Substitutions in a minibinder against a mycobacterial MarR family regulator

Target, a MarR family transcriptional regulator from Mycobacterium: MTQSDGRHHESGIRAEEFLRKRLLLDGLAMCVPMAHVTSVMRREQLADTVAGQQDVVLHTIRSLLDDGLMKIGEILGASDERVVPWDLSIDAAMDRVRDLFVGHCDEPTLWDLTIWLQLTPEGERLAESLQSRQ

Starting minibinder, 68 residues: MVERREITIDAKKLPNGKFDPLKLIEIIKELKEEYPDATPSIIDSDIKVFLFRFKSDEEILDVVVRFE

Structure prediction before any mutation:
Amino acid sequence: MTQSDGRHHESGIRAEEFLRKRLLLDGLAMCVPMAHVTSVMRREQLADTVAGQQDVVLHTIRSLLDDGLMKIGEILGASDERVVPWDLSIDAAMDRVRDLFVGHCDEPTLWDLTIWLQLTPEGERLAESLQSRQ
Amino acid sequence: MVERREITIDAKKLPNGKFDPLKLIEIIKELKEEYPDATPSIIDSDIKVFLFRFKSDEEILDVVVRFE
Repeated sequence: MTQSDGRHHESGIRAEEFLRKRLLLDGLAMCVPMAHVTSVMRREQLADTVAGQQDVVLHTIRSLLDDGLMKIGEILGASDERVVPWDLSIDAAMDRVRDLFVGHCDEPTLWDLTIWLQLTPEGERLAESLQSRQ
Repeated sequence: MVERREITIDAKKLPNGKFDPLKLIEIIKELKEEYPDATPSIIDSDIKVFLFRFKSDEEILDVVVRFE
């Protein structure tokens, strides 16, 4: 029990670092829908189980919101509209993401193109810095 | 018998050079209306391309949406 708990925690941190960097970089080219987040998780095999994938996604999104690097919400309006953030605290926004992404994991149409992330000005500056070091 | 085909839909990026999320949503909505018996899923995405699969008992339709 003890060894697997330690490996799981450490593996999740590495996956979170990868996903965080990937979402920051991809945010330079797009508003990022949850469908893209799950596509990255699958393509890069960032977790072995569905529950592990959900944990990596939730922790990564939380870290981006907490650090003020991305905002979360919905796409409204004309073609050049940006993500309109949910009028929610970070805790309430994460509860909504969990309810949809975990609670309705077998109904991806409820969350795949309805939950969107967008870089903040600070997130854009960080992502541009990361892009220049590649 | 399950028939399989693939189509590509070319779309324009926004004037700022970024992906157009409203156009993507519109495309998927129109396809859901055209294929009401199919179950859509997103099977891949990249910064310029989304790959959708519309699957029913009779057909698999793969839709590549490319932004240029």

The site combined nonpolar and polar surfaces. Target Ile75, Leu113 and Trp116 lay against the binder's first helix, and target Ala29, Met30 and Pro33 met two binder loops and the third strand. A polar helical face, made of target His36, Ser39, Arg42 and Arg43, hydrogen-bonded with the binder's second strand. All structures here were modeled, so every effect on binding is a prediction, not a measurement. Each step altered the parent, meaning the best binder design up to that point.

Step 1. p.Asp44Glu was predicted to leave binding about the same. In the binder's second strand, Asp44 had a hydrogen bond to target Ser39 and a salt bridge to target Arg43. The longer glutamate kept only the salt bridge, suggesting that this hydrogen bond was dispensable while the charges stayed paired. The parent was retained.

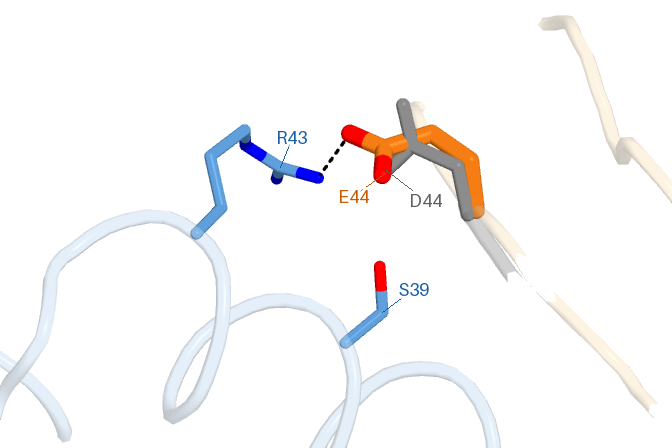
p.Asp44Glu beside target Ser39 and Arg43, with the old side chain gray, the new one orange and target residues blue. In every panel, a dashed line is a polar contact in that particular model; only those that persist from model to model count as bonds in the text.

Step 2. p.Pro40Asp was predicted to weaken binding. Both residues at this second-strand position only grazed target Thr109. Elsewhere, binder Ile25 left target Ile75 and Trp116, while binder Phe19 and Pro21 reached target Trp116 and Glu81, respectively. Removing the rigid proline may have shifted how the helix sat.

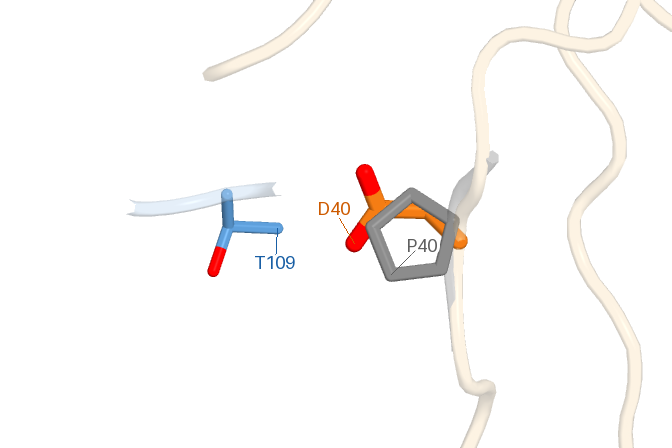
p.Pro40Asp next to target Thr109.

Step 3. p.Ile42Val with p.Ile47Lys gave a large predicted loss. Binder Ile42 had rested against target Ala35, Asp112 and Leu113, and binder Ile47, in a loop, against target Asp26 and Ala29. The variant could not be placed reliably on the target. Lysine's charge may have suited that partly nonpolar spot poorly, but neither substitution was isolated.

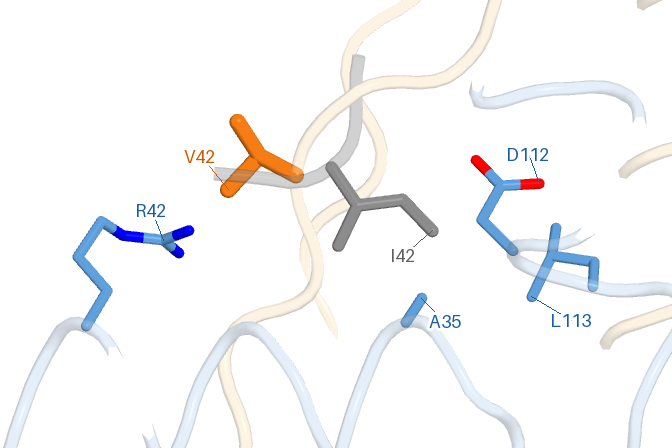
p.Ile42Val among target Ala35, Arg42, Asp112 and Leu113.

Step 4. Together, p.Pro21Phe and p.Ile42Leu were predicted to diminish binding sharply. Pro21, in the binder's first helix, had fitted its compact ring against target Ile75 and Trp116. Phenylalanine added bulk there, while leucine moved the side-chain branch at binder position 42. No dependable complex emerged to show which mattered.

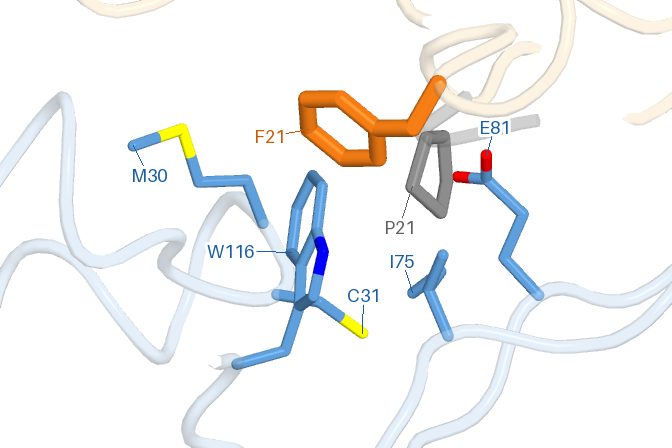
p.Pro21Phe with target Met30, Ile75, Glu81 and Trp116.

Step 5. Pairing p.Ile42Val with p.Asp46Pro produced a predicted loss. Valine kept target Ala35 and Leu113 but gave up target Asp112 and a backbone hydrogen bond to target Arg42. Binder position 46 made little contact either way, yet the backbone of neighboring Ser45 switched a hydrogen bond from target Arg43 to His36. Proline may have distorted the strand.

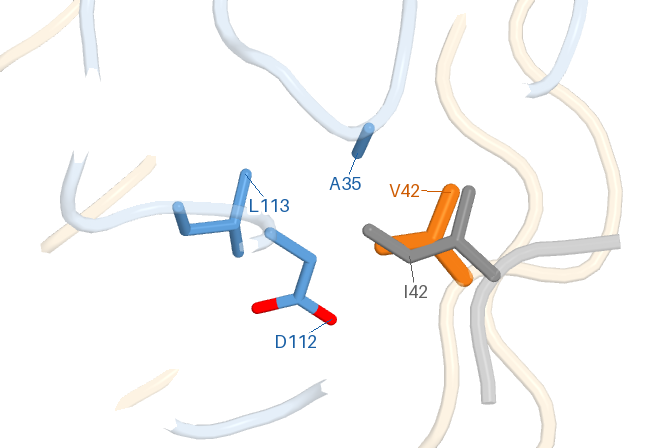
p.Ile42Val near target Ala35, Asp112 and Leu113.

Step 6. p.Pro21Ile plus p.Ile43Asp was predicted to weaken binding greatly. The first put a branched side chain where proline had met target Ile75 and Trp116. The second placed a charged, poor strand former at a position that had only brushed target Arg42. Either could have done harm, and the bound arrangement was too uncertain to interpret.

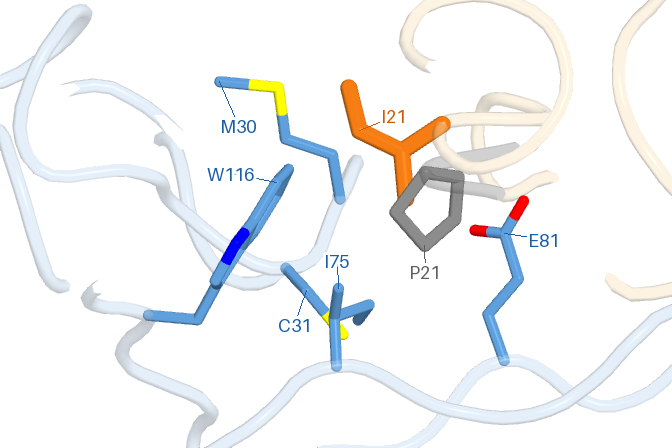
p.Pro21Ile with target Met30, Ile75, Glu81 and Trp116.

Step 7. p.Lys18Ile and p.Pro21Trp brought a large predicted loss. The binder's loop residue Lys18 had leaned on target Ala29, and the variant's contacts could not be established. Tryptophan was plausibly too big for the space beside target Ile75 and Trp116, though the loop change may have contributed.

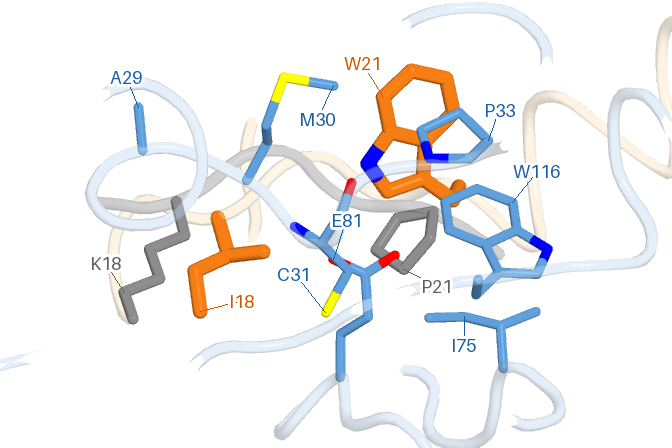
p.Pro21Trp and p.Lys18Ile with target Ala29, Met30, Ile75 and Trp116.

Step 8. Combining p.Phe19Leu and p.Ser45Lys was predicted to diminish binding severely. Binder Phe19 had covered target Met30 and shared a backbone hydrogen bond with target Ala29. Binder Ser45 had hydrogen-bonded to target His36 and, through its backbone, to target Ser39 and Arg43. No trustworthy placement was found. A long cation may have fitted badly near the target's arginines, but losing the aromatic ring could also have mattered.

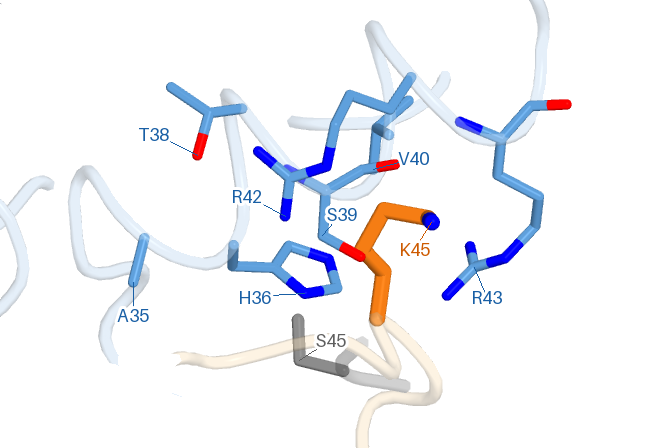
p.Ser45Lys, overlaid on the parent's pose, with target His36, Ser39, Arg42 and Arg43.

Step 9. For p.Leu14Pro with p.Ile47Phe, the predicted loss was large. Binder Leu14 had made no consistent target contact, whereas binder Ile47 had touched target Asp26 and Ala29. The variant's position on the target was unresolved, leaving both a loop reshaped by proline and crowding by phenylalanine as possible causes.

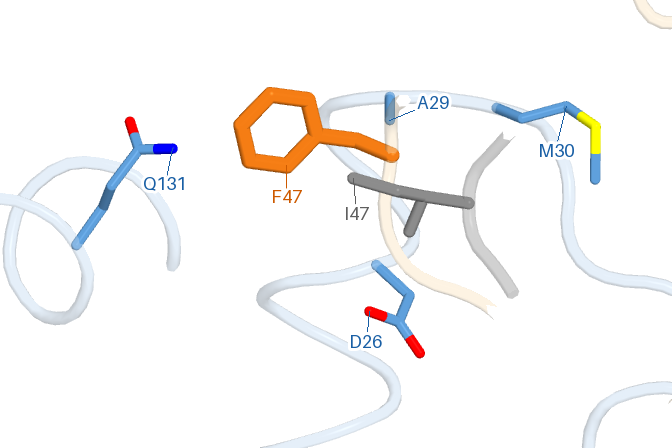
p.Ile47Phe near target Asp26, Ala29, Met30 and Gln131.

Step 10. On its own, p.Pro21Phe was predicted to weaken binding greatly. No credible bound arrangement replaced the one in which proline met target Ile75 and Trp116. This substitution was thus sufficient for a loss like that of step 4, probably because the patch, although nonpolar, had little room for an aromatic ring.

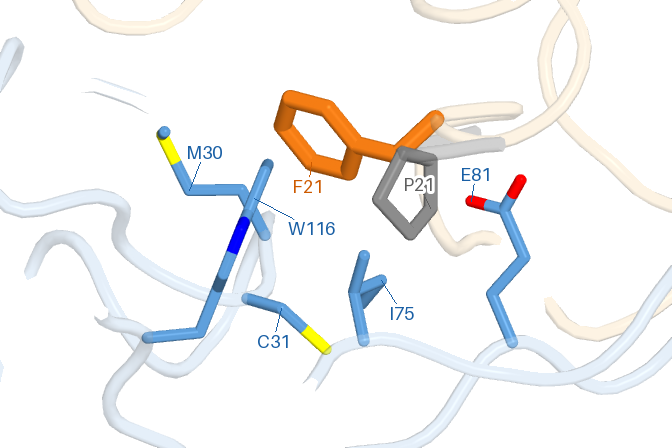
p.Pro21Phe among target Met30, Cys31, Ile75, Glu81 and Trp116.

Step 11. p.Pro21Ala was predicted to strengthen binding. Alanine preserved the packing against target Ile75 and Trp116, and the backbones of binder Ala21 and Leu22 both gained hydrogen bonds to target Glu81. Unlike proline, alanine has a backbone NH to donate, a likely reason for the gain. This apparently outweighed some lost packing elsewhere and the approach of binder Asp20 to the like-charged target Glu81. The variant became the parent.

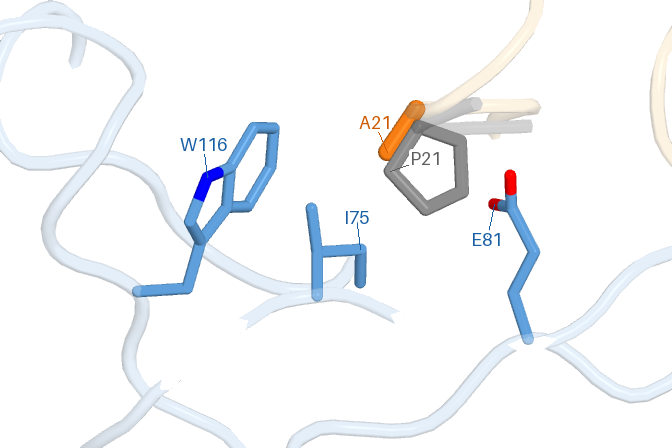
p.Pro21Ala beside target Ile75, Glu81 and Trp116.

Step 12. p.Ile42Val with p.Ile47Pro yielded a predicted gain. Valine kept target Ala35, released target Asp112 and Leu113, and made a backbone hydrogen bond to target Arg42, while binder Phe52 regained contact with that leucine. Proline held target Asp26 and Ala29 and added target Met30, perhaps also steadying the loop. Valine had appeared in two losing pairs, so its partner or the new parent likely mattered. Both substitutions were carried forward.

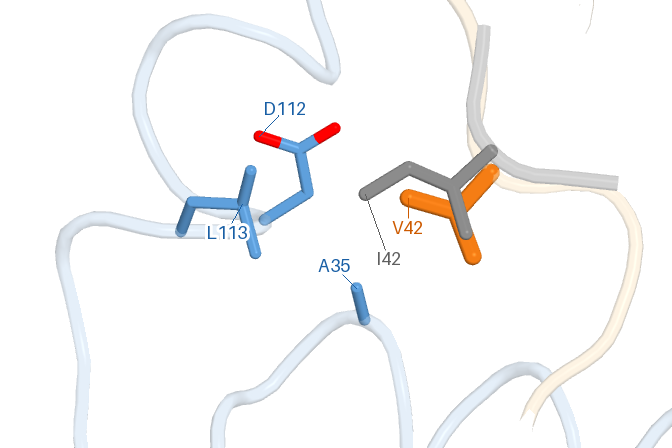
p.Ile42Val with target Ala35, Asp112 and Leu113.

Step 13. p.Glu33Lys made no appreciable difference to predicted binding. Neither side chain at this first-helix position engaged the target consistently, which probably explained why a charge reversal was tolerated. The parent stayed as it was.

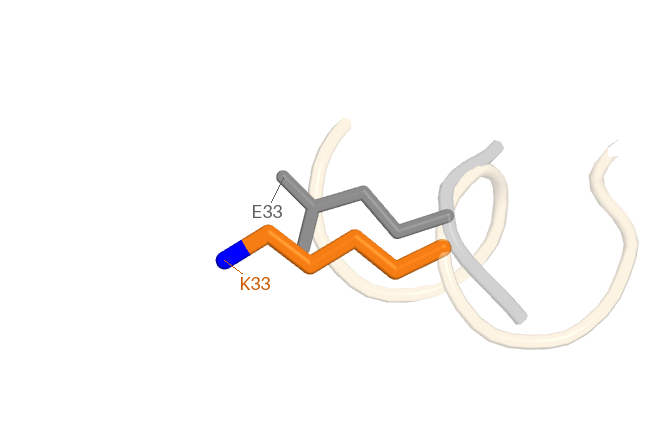
p.Glu33Lys, with no target residue near enough to draw.

Step 14. p.Asp20Leu and p.Val42Thr were predicted to diminish binding substantially. Leucine replaced the like-charge pairing with target Glu81 by simple packing, and threonine kept valine's contacts. However, binder Leu14, Lys18 and Pro47 lost their respective contacts with target Glu81, Ala29 and Met30. Rearranged loops or a hydroxyl against the nonpolar target Ala35 might have been responsible.

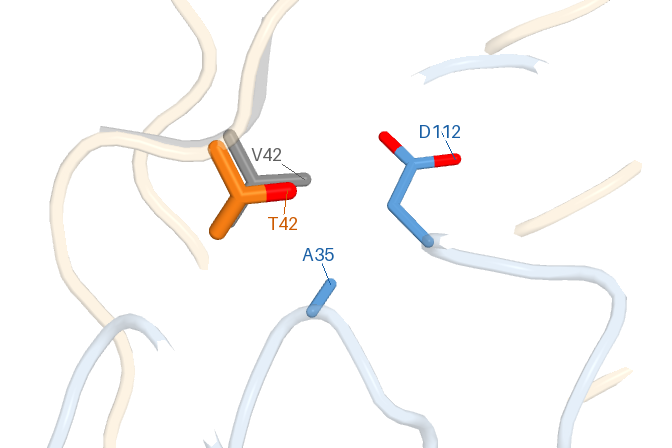
p.Val42Thr next to target Ala35 and Asp112.

Step 15. p.Leu22Arg led to a predicted loss. In the binder's first helix, leucine had lain against target Ile75, Gly77 and Glu81. Arginine instead contacted and hydrogen-bonded with target Ala78 and Asp80, and the backbone bonds from binder positions 21 and 22 to target Glu81 disappeared. The new polar contacts seemingly did not repay what was given up.

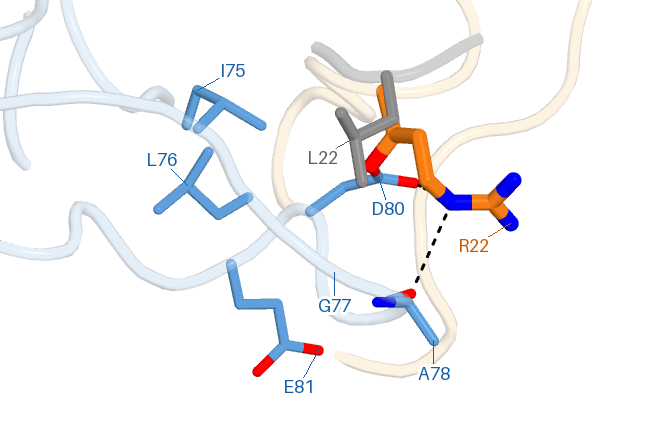
p.Leu22Arg along target Ile75, Gly77, Ala78, Asp80 and Glu81.

Step 16. p.Ile28Val together with p.Asp46Asn was predicted to boost binding. In the first helix, valine settled against target Leu113, which isoleucine had only skimmed, and binder Pro40 gained contact with target Thr109. Asparagine removed a charge but, like aspartate, scarcely reached target His36. Closer seating was a plausible explanation, although neither substitution was tested alone. Both entered the parent.

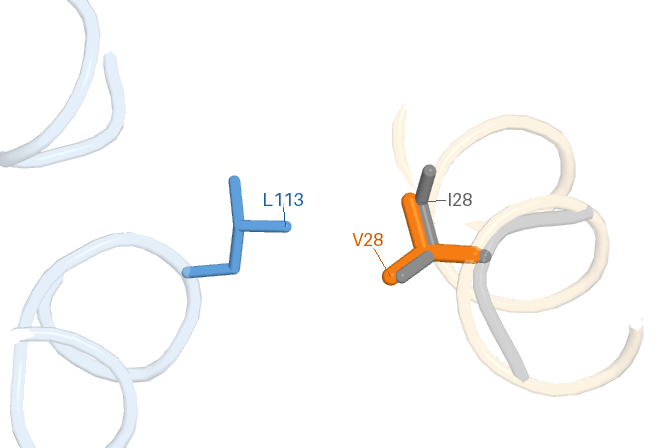
p.Ile28Val beside target Leu113.

Step 17. p.Ala21Leu with p.Ile25Leu resulted in a large predicted loss. Binder Leu21 kept target Trp116 and Glu81 but traded target Ile75 for Met30, while binder Leu25 added target Leu113. Farther off, binder Ser45 lost a hydrogen bond to target Ser39, and binder Pro47 left target Ala29 and Met30. The altered helix face may have levered these regions away, consistent with the other bulky replacements at position 21.

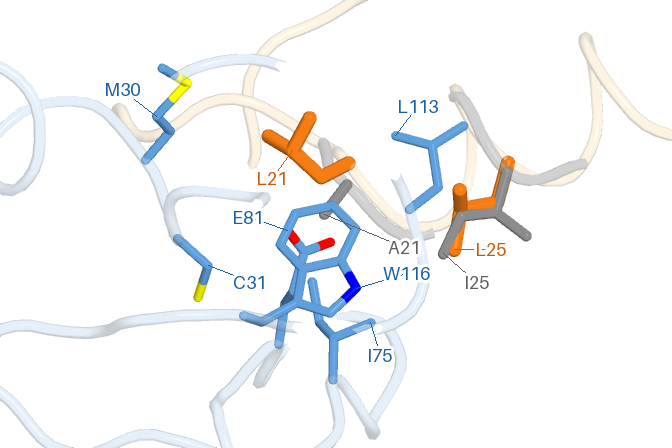
p.Ala21Leu and p.Ile25Leu with target Met30, Ile75, Leu113 and Trp116.

Step 18. With p.Phe19Val and p.Asp20Ser, predicted binding was essentially unchanged. Valine maintained the backbone hydrogen bond to target Ala29 and the contact with target Met30. Serine exchanged a like-charge pairing with target Glu81 for a hydrogen bond. Any benefit may have been offset as binder Leu22 left target Gly77 and binder Pro47 left target Met30. Neither substitution was kept.

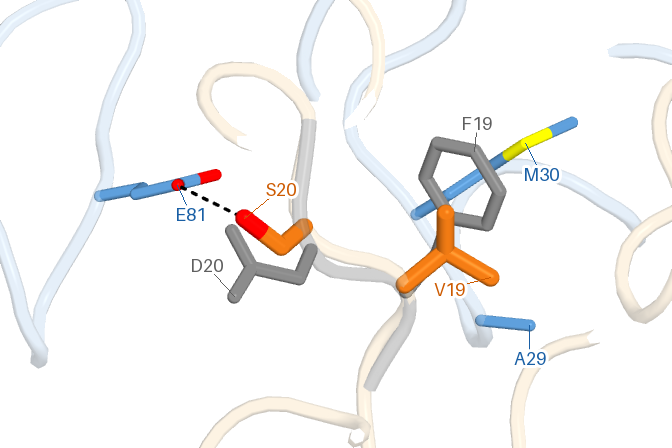
p.Phe19Val and p.Asp20Ser near target Ala29, Met30 and Glu81.

Step 19. p.Pro40Leu plus p.Asp44Glu was predicted to weaken binding. Leucine lost proline's contact with target Thr109, and glutamate retained neither the hydrogen bond to target Ser39 nor the salt bridge to target Arg43. Glutamate had been tolerated in step 1, so the missing proline may have unsettled the strand, although the parent also differed.

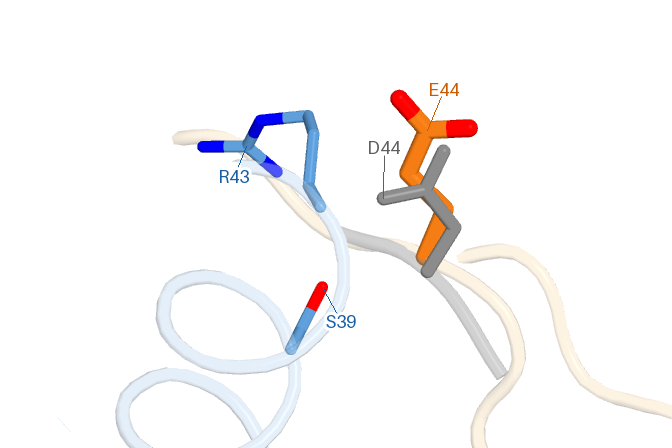
p.Asp44Glu with target Ser39 and Arg43.

The best design overall came from step 16. It carried p.Pro21Ala, p.Ile28Val, p.Ile42Val, p.Asp46Asn and p.Ile47Pro, and showed a large predicted gain over the start, with a confidently modeled interface.

Final minibinder: MVERREITIDAKKLPNGKFDALKLIEIVKELKEEYPDATPSVIDSNPKVFLFRFKSDEEILDVVVRFE

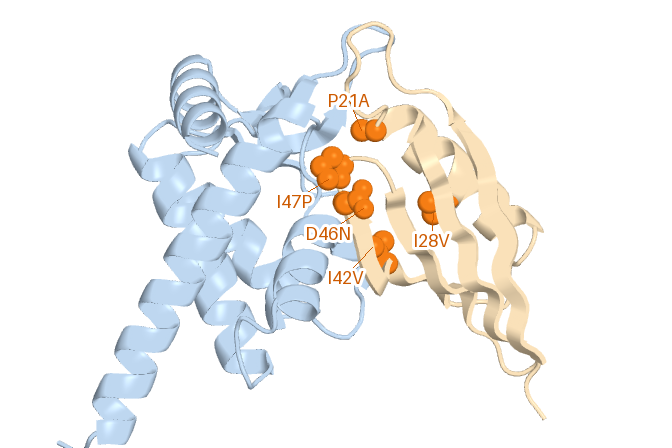
The whole final complex, with the target pale blue, the binder pale orange and side chains that differ from the start as orange spheres.

For this target, the predictions favored a compact, nonpolar face on the binder's first helix. Position 21 did best as alanine, small enough for target Ile75 and Trp116 and able to offer its backbone to target Glu81. Binder Leu22, Ile25 and Val28 extended that face across target Ile75, Trp116 and Leu113. Binder Phe19, Pro47 and Phe50 covered the surface around target Met30, and binder Phe52 added to the packing at target Leu113. Position 19 also accepted valine when paired with serine at 20.

Along the binder's second strand, the predictions favored proline at 40, a branched nonpolar residue at 42 against target Ala35, an acid at 44 within reach of target Arg43, and a small hydrogen-bonding residue at 45 facing target His36 and Ser39. They argued against bulk at binder position 21, arginine at 22 and replacement of Pro40. Threonine at 42, lysine at 45, proline at 46, and lysine or phenylalanine at 47 also accompanied predicted losses, but only in pairs, so the case against each was less certain.